The target is the transcription elongation factor GreAB from a Syntrophomonadaceae bacterium, possibly a single domain of it: MGKTKLSFPVLEKLQTHLACIEEEKCQLMDRIFPHISQERADFENELENYVDQLSRFIKSAKKSETQVDSVPFVVIGSEVTVLDLKRKKPLTFKLVGPCDDSKSGCISCMSPVGRSLVLRKVDEAVSVEVPAGLFQYRVQAINM

The starting design is a 71-residue minibinder: SRRAARRAAAEREFRALYERHVAEMRARGADLDDPEDFLRALLNFLPELEGRSPEVLEVAARVYRRVYGLD

The predicted pose of the binder on its target:
Amino acid sequence: MGKTKLSFPVLEKLQTHLACIEEEKCQLMDRIFPHISQERADFENELENYVDQLSRFIKSAKKSETQVDSVPFVVIGSEVTVLDLKRKKPLTFKLVGPCDDSKSGCISCMSPVGRSLVLRKVDEAVSVEVPAGLFQYRVQAINM
Amino acid sequence: SRRAARRAAAEREFRALYERHVAEMRARGADLDDPEDFLRALLNFLPELEGRSPEVLEVAARVYRRVYGLD
Repeated sequence: MGKTKLSFPVLEKLQTHLACIEEEKCQLMDRIFPHISQERADFENELENYVDQLSRFIKSAKKSETQVDSVPFVVIGSEVTVLDLKRKKPLTFKLVGPCDDSKSGCISCMSPVGRSLVLRKVDEAVSVEVPAGLFQYRVQAINM
Repeated sequence: SRRAARRAAAEREFRALYERHVAEMRARGADLDDPEDFLRALLNFLPELEGRSPEVLEVAARVYRRVYGLD
């Protein structure tokens, strides 16, 4: 729990990701939400919470040369497997950042599904309102 | 009738949004004959539906129900 082990490449990747977010926060906010709004405020709060949680995790993690990487919650840039509870089938995708071009196999962290999954842990379920009803997903795996 | 005209307009609006989204996904390398790529494209499509009329959302609901086998 407090002794998560990470390989050096993954730890460095997370540190770089965090540094980039902190350096580019204002430009990112202005690009996505150019005007003062409740949506901008909500996004800023979510981003600050994400930075906080990731920073705390990085500070608590132990370096390991031989351990399989274990990331306890969904981070942007990770590969996520969810159980789609409506279809009763798994779906795997890479979660990508707000300004990243979505490629084959990706879900944007700004999409309703992607946004709901940020910081979720394995076995947590999220619900997403779509025109056809309420779709539910349970996190099965998180890979870096 | 006016209802029929609204439904036809909603079908055209949804189709335009959907075809543009599909074209973007294919340009980015998606294989929409692959069921999982198709599903991911539909999930990434949801933001395009924000603020659309109830008629457009009903068209969308029929598409999502069909994909999920709920109809």

The site combines a largely nonpolar patch of the target (Ile107, Pro112, Val113, Val130, Pro131) with exposed strand backbone and a basic loop containing Lys86 and Arg87. From the binder's second helix, Leu43, Leu46 and Pro47 lie on the patch, while Arg40 and Asn44 hydrogen-bond to the backbone. The third helix runs past the target's Pro131 and Phe135. All structures and binding effects described here are computed, and none is measured. Each trial changes the incumbent, meaning the best design so far, and is compared with it.

## Trial 1: Y68F and L70F

With Y68F and L70F, predicted affinity is higher. At the end of the binder's third helix, Phe68 lacks the hydrogen bonds that Tyr68 makes to the target's Asp84 and Tyr137, but still rests on Phe135. In the terminal loop, Leu70 only grazes Lys86, whereas Phe70 spreads across Val130, Ala132, Gly133 and Leu134. This broader nonpolar contact plausibly outweighs the lost bonds, although neither change is isolated. The pair enters the incumbent.

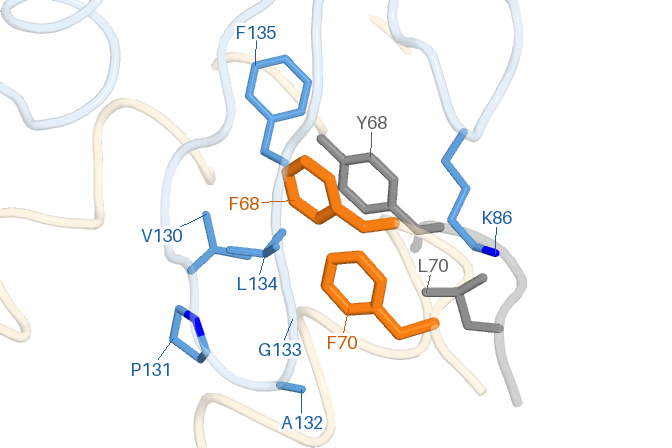
Y68F and L70F near the target's Lys86 and Val130 to Phe135, with old side chains gray, new ones orange and target residues blue. The close-ups each come from a single predicted structure, whose polar contacts are dashed; the text counts only contacts that most of the models share.

## Trial 2: F38L

The F38L design ranks higher, and the change is carried forward. Neither side chain at this second-helix position makes lasting contact with the target, so the contacts leave the gain unexplained.

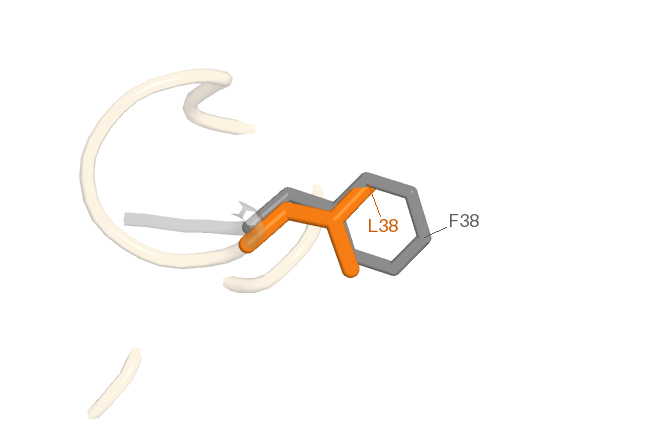
F38L, with no target residue close enough to be drawn.

## Trial 3: F68S and F70L

Together, F68S and F70L are predicted to make the design bind much more weakly. Ser68 still reaches the target's Phe135, but Leu70 keeps only Lys86 and leaves the stretch from Val130 to Leu134. Removing both rings probably leaves too little nonpolar surface buried here. The incumbent stands.

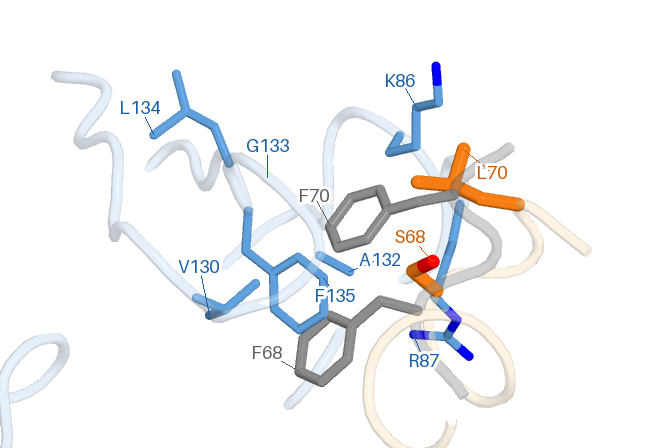
F68S and F70L beside the target's Lys86, Arg87, Val130 and Phe135.

## Trial 4: R28G, E36Y and F70Y

Combining R28G, E36Y and F70Y gives a far lower rank. In the first helix, Gly28 loses the contact with the target's Lys103 and the backbone hydrogen bond to Ser104. In the second, Tyr36 merely brushes Leu91, on which Glu36 rests. Tyr70 adds hydrogen bonds to the backbone of Leu134 and Phe135, which do not rescue the combination.

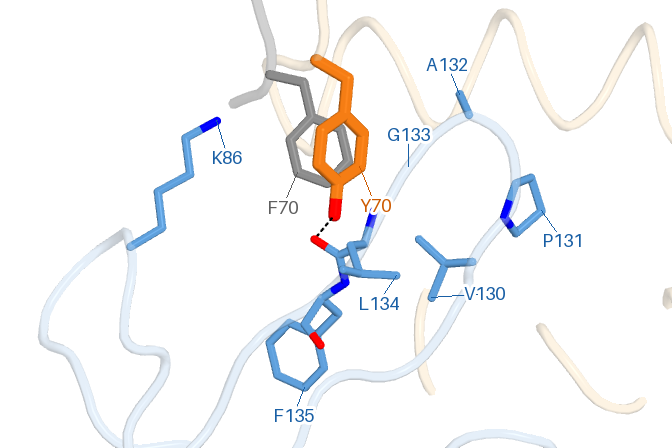
F70Y with the target's Lys86 and Val130 to Phe135.

## Trial 5: A61G

A61G leaves predicted affinity about the same. Without its methyl group, this third-helix residue largely withdraws from the target's Pro131 and Ala132, so that small contact appears dispensable. The incumbent keeps Ala61.

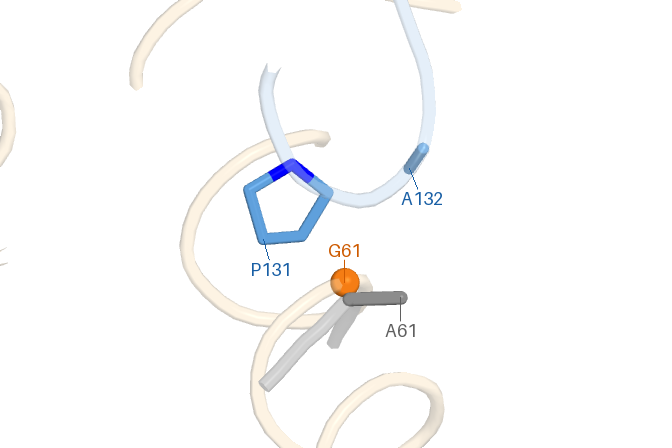
A61G next to the target's Pro131 and Ala132.

## Trial 6: L43E

Predicted affinity is far lower with L43E. In the incumbent, Leu43 projects from the second helix onto the target's Phe93, Val113 and Phe135. With glutamate there, the binder cannot be placed reliably on the target. The likely cause is the cost of stripping water from a carboxylate and burying it among nonpolar side chains.

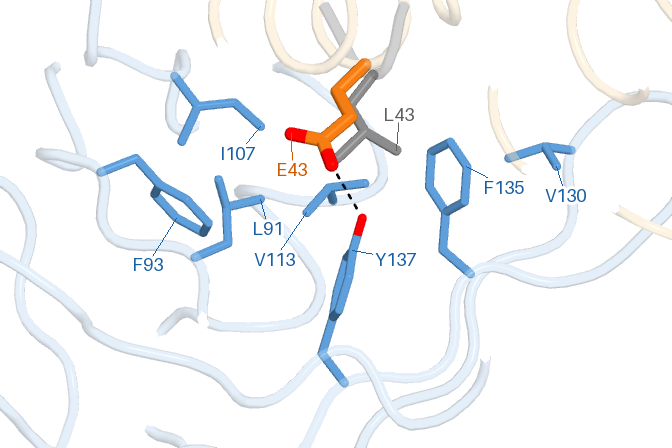
L43E among the target's Phe93, Ile107, Val113 and Phe135.

## Trial 7: D37N, E50Q and F68K

The design carrying D37N, E50Q and F68K is predicted to bind far more weakly. Positions 37 and 50 have at most marginal target contact before and after, and Lys68 still lies against the target's Phe135. All three changes make the binder more positive, and Lys68 sits near the target's Lys86 and Arg87. Repulsion is therefore possible, but no single change can be blamed.

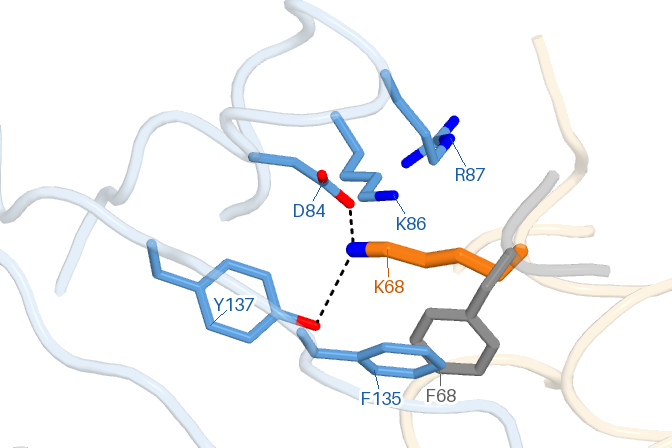
F68K near the target's Asp84, Lys86, Arg87 and Phe135.

## Trial 8: R28V and L49V

R28V with L49V ranks lower. Val28 contacts the target's Ser102 and Lys103 but lacks the backbone bond to Ser104. At the end of the second helix, the shorter Val49 hardly reaches Pro131. Either loss could matter, as could valine's weaker preference for helices.

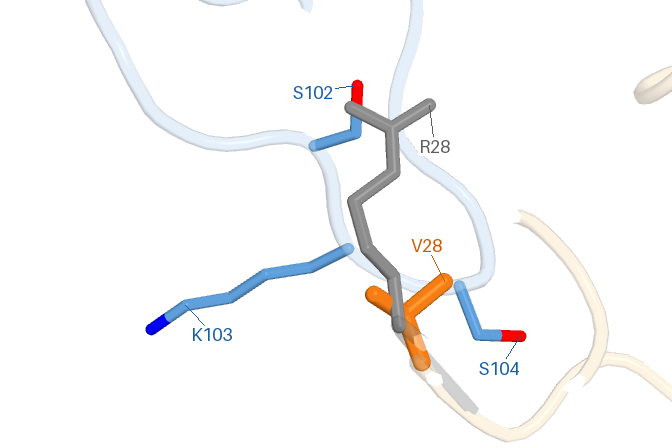
R28V beside the target's Ser102, Lys103 and Ser104.

## Trial 9: A61G and F68M

Pairing A61G with F68M leaves the rank essentially unchanged, and neither is kept. Gly61 again pulls back from the target's Pro131 and Ala132, while Met68 settles on Val130 instead of Phe135. Since A61G alone is neutral, a flexible nonpolar side chain seems an adequate substitute for the ring at position 68.

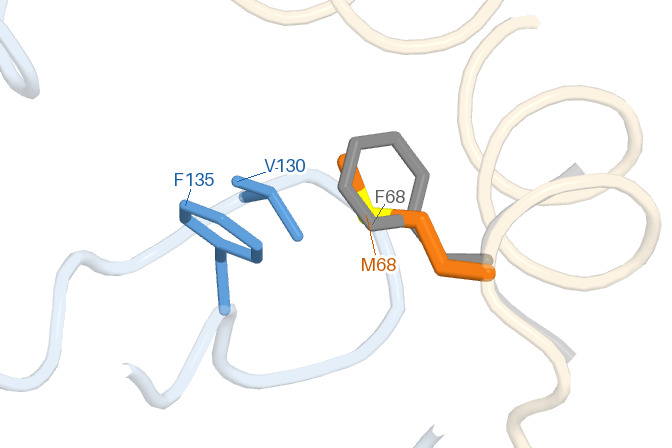
F68M with the target's Val130 and Phe135.

## Trial 10: L39E

With L39E, predicted affinity holds about level. Leu39, in the second helix, leans on the target's Arg87, whereas Glu39 forms salt bridges with Arg87 and Lys89. The charges are complementary, but exposed ion pairs compete with water and may only repay the lost packing. The incumbent retains leucine.

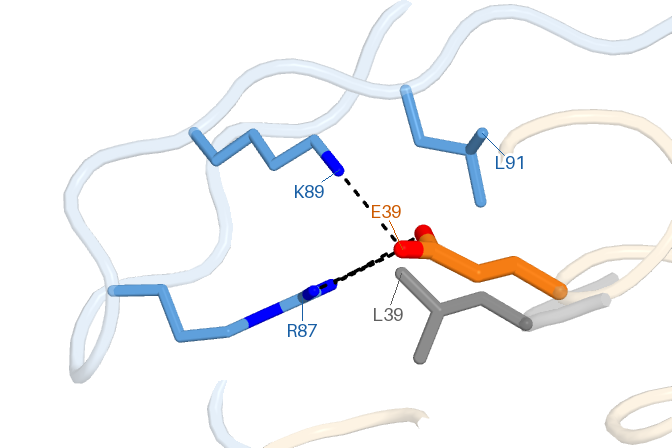
L39E facing the target's Arg87, Lys89 and Leu91.

## Trial 11: L38F, L39Q and F70L

The combination of L38F, L39Q and F70L ranks lower. Position 38 stays clear of the target, and Gln39 only skims Arg87 and Leu91. Leu70 shifts to Arg87 and Phe135, abandoning the surface that Phe70 covers. Two of these changes undo substitutions from earlier gains, so the decline need not involve glutamine.

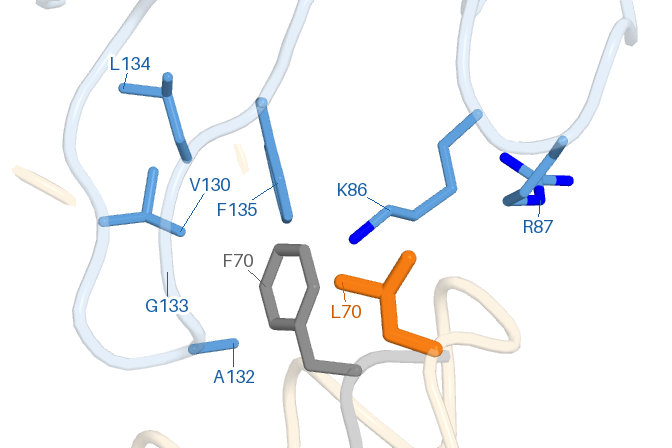
F70L near the target's Lys86, Arg87, Val130 and Phe135.

## Trial 12: A30V

A30V makes no appreciable difference to predicted affinity and is not kept. In the loop after the first helix, valine makes fuller contact with the target's Ser104 than alanine does. A small polar partner probably offers little reward for added nonpolar bulk.

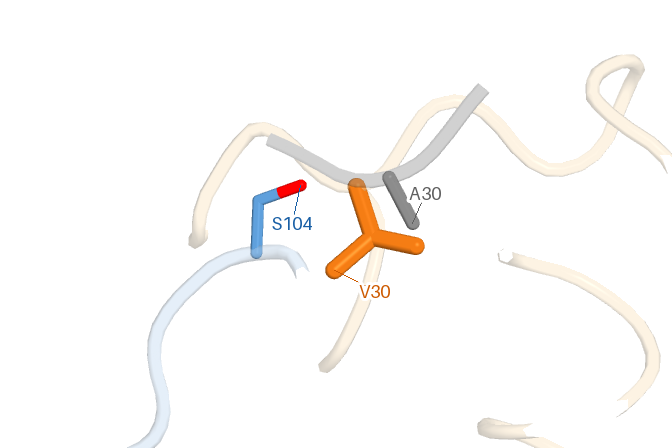
A30V beside the target's Ser104.

## Trial 13: R28Y, E36D and F70I

With R28Y, E36D and F70I, the design is predicted to bind more weakly. Tyr28 preserves the backbone bond to the target's Ser104 and covers Asp101 to Lys103, and Asp36 stays on Leu91. Ile70 retains Ala132 and Gly133 but loses Lys86, Val130 and Leu134, making position 70 the likeliest source of the decline.

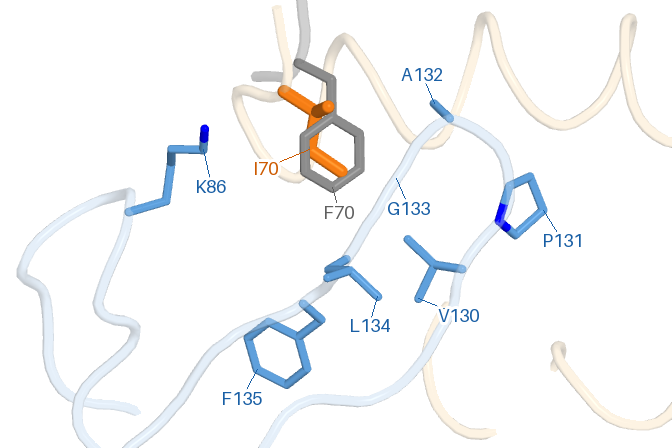
F70I with the target's Lys86 and Val130 to Phe135.

## Trial 14: G29A and E50K

Predicted affinity is much lower with G29A and E50K, both in binder loops. Ala29 touches the target's Ser104 as lightly as glycine does, and Lys50 gains a salt bridge to the target's Glu39. These contacts do not account for the drop. The loop may need a backbone shape that favors glycine, or the charge reversal may be costly.

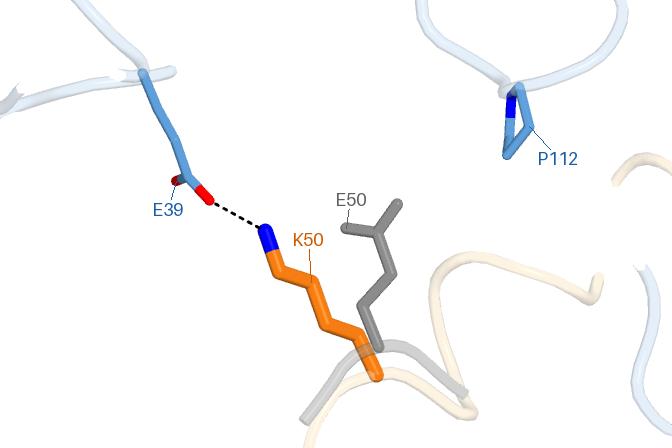
E50K near the target's Glu39 and Pro112.

## Trial 15: E36S, A61T and R65H

A design with E36S, A61T and R65H ranks far lower. Ser36 nearly loses the target's Leu91. In the third helix, Thr61 keeps Ala132 but not Pro131, and His65 contacts Ala132 as arginine does. These losses look small for so large a drop, and reduced helix stability may contribute.

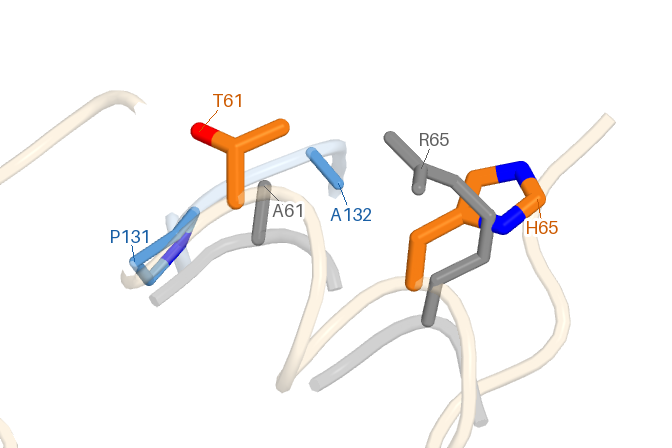
A61T and R65H beside the target's Pro131 and Ala132.

## Trial 16: E50Y

E50Y gives lower predicted affinity. Tyr50 lies against the target's Pro112, which Glu50 scarcely reaches, but the binder's Leu43 loses Phe93. That loss also occurs in neutral trials, so it is a weak explanation. Glutamine, lysine and tyrosine at position 50 all appear in lower-ranked designs, suggesting a role for the negative charge, although only tyrosine is tested alone.

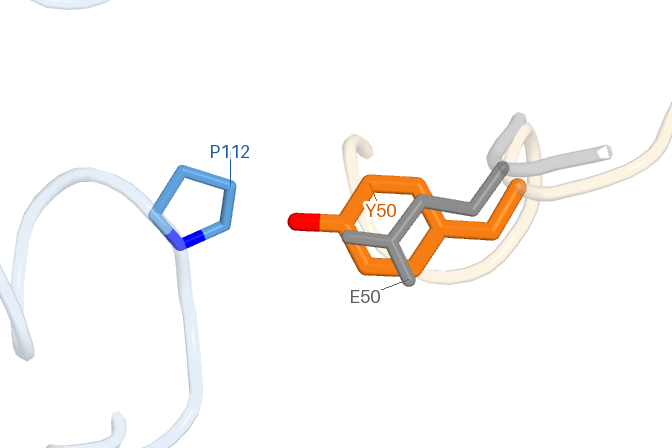
E50Y next to the target's Pro112.

## Trial 17: L46V and F70L

The L46V and F70L design is predicted to bind much more weakly. Val46, in the second helix, keeps the target's Pro112 and Val130, but Leu70 touches only Phe135. The binder's Leu43 loses Phe93 and Phe135 while gaining Ile107. Shrinking two side chains around Val130 plausibly loosens the nonpolar center of the interface.

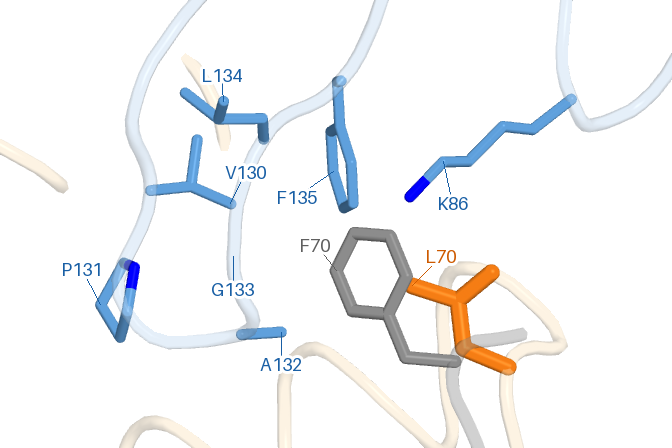
F70L with the target's Lys86 and Val130 to Phe135.

## Trial 18: L43V and L57Y

L43V with L57Y ranks about level with the incumbent, which stays. Val43 sits on the target's Ile107 and Val113 without reaching Phe93 or Phe135. In the third helix, Tyr57 makes firmer contact with Pro131 than leucine does. Position 43 thus seems to tolerate a smaller nonpolar residue, though Tyr57 may be offsetting a cost.

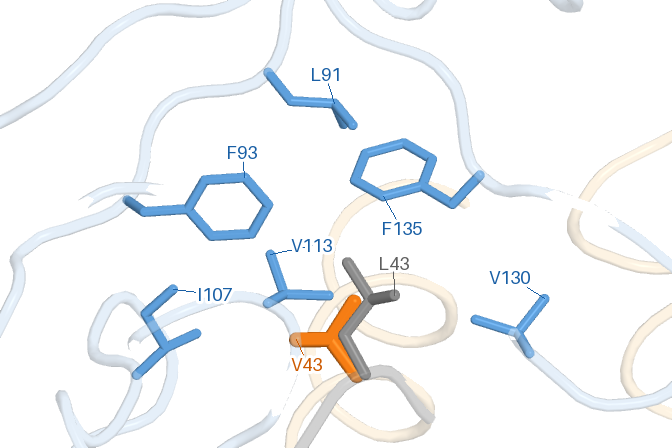
L43V among the target's Phe93, Ile107, Val113 and Phe135.

## Trial 19: E36D, L39E and L57V

With E36D, L39E and L57V, predicted affinity is higher, and all three are adopted. Asp36 keeps the target's Leu91 and gains a salt bridge to Lys89. Glu39 pairs with Arg87 and Lys89 and also lies against Leu91. Val57 settles on Pro131 as the binder's Leu49 and Ala60 leave it. The two acids may cooperate around Lys89, but L39E alone is neutral and the contribution of Val57 cannot be separated.

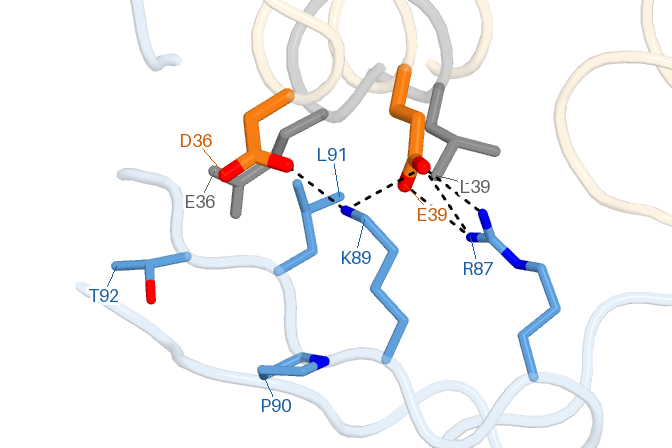
E36D and L39E with the target's Arg87, Lys89 and Leu91.

## The final design

The best design carries E36D, F38L, L39E, L57V, Y68F and L70F. It ranks far higher than the start, and its interface is predicted with confidence.

Its sequence is: SRRAARRAAAEREFRALYERHVAEMRARGADLDDPDDLERALLNFLPELEGRSPEVVEVAARVYRRVFGFD

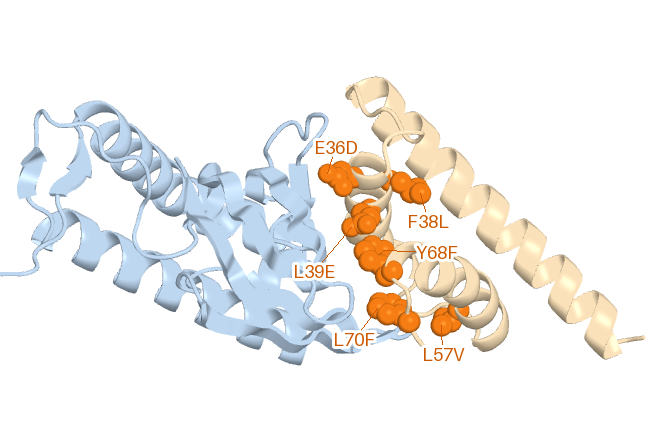
The final complex, with the target pale blue, the binder pale orange and side chains that differ from the start as orange spheres.

## What the target wants from a binder

The predictions favor a nonpolar center, with binder positions 43, 46 and 47 covering the target's Ile107, Pro112, Val113, Val130 and Phe135. Leucine suits 43 and 46, and proline occupies 47 throughout. Beside them, Arg40 and Asn44 bond to the backbone of the target's Thr92, Cys106 and Ser108, although neither is tested by substitution.

At the binder's C-terminal end, the predictions favor phenylalanine at 70, lying along the target's Ala132 to Phe135, and a nonpolar residue such as phenylalanine or methionine at 68. Facing the target's Arg87 and Lys89, they favor acids at 36 and 39, in combination with Val57 on Pro131. Leu38 and Glu50 are also preferred, for reasons the contacts do not reveal.

The clearest thing to avoid is an acid at position 43. Replacing Phe70, putting serine or lysine at 68, and changing Arg28 or Gly29 also accompany lower predicted affinity, though always alongside other changes. Added contact at the rim, as with Val30 or Tyr50, brings no predicted gain by itself.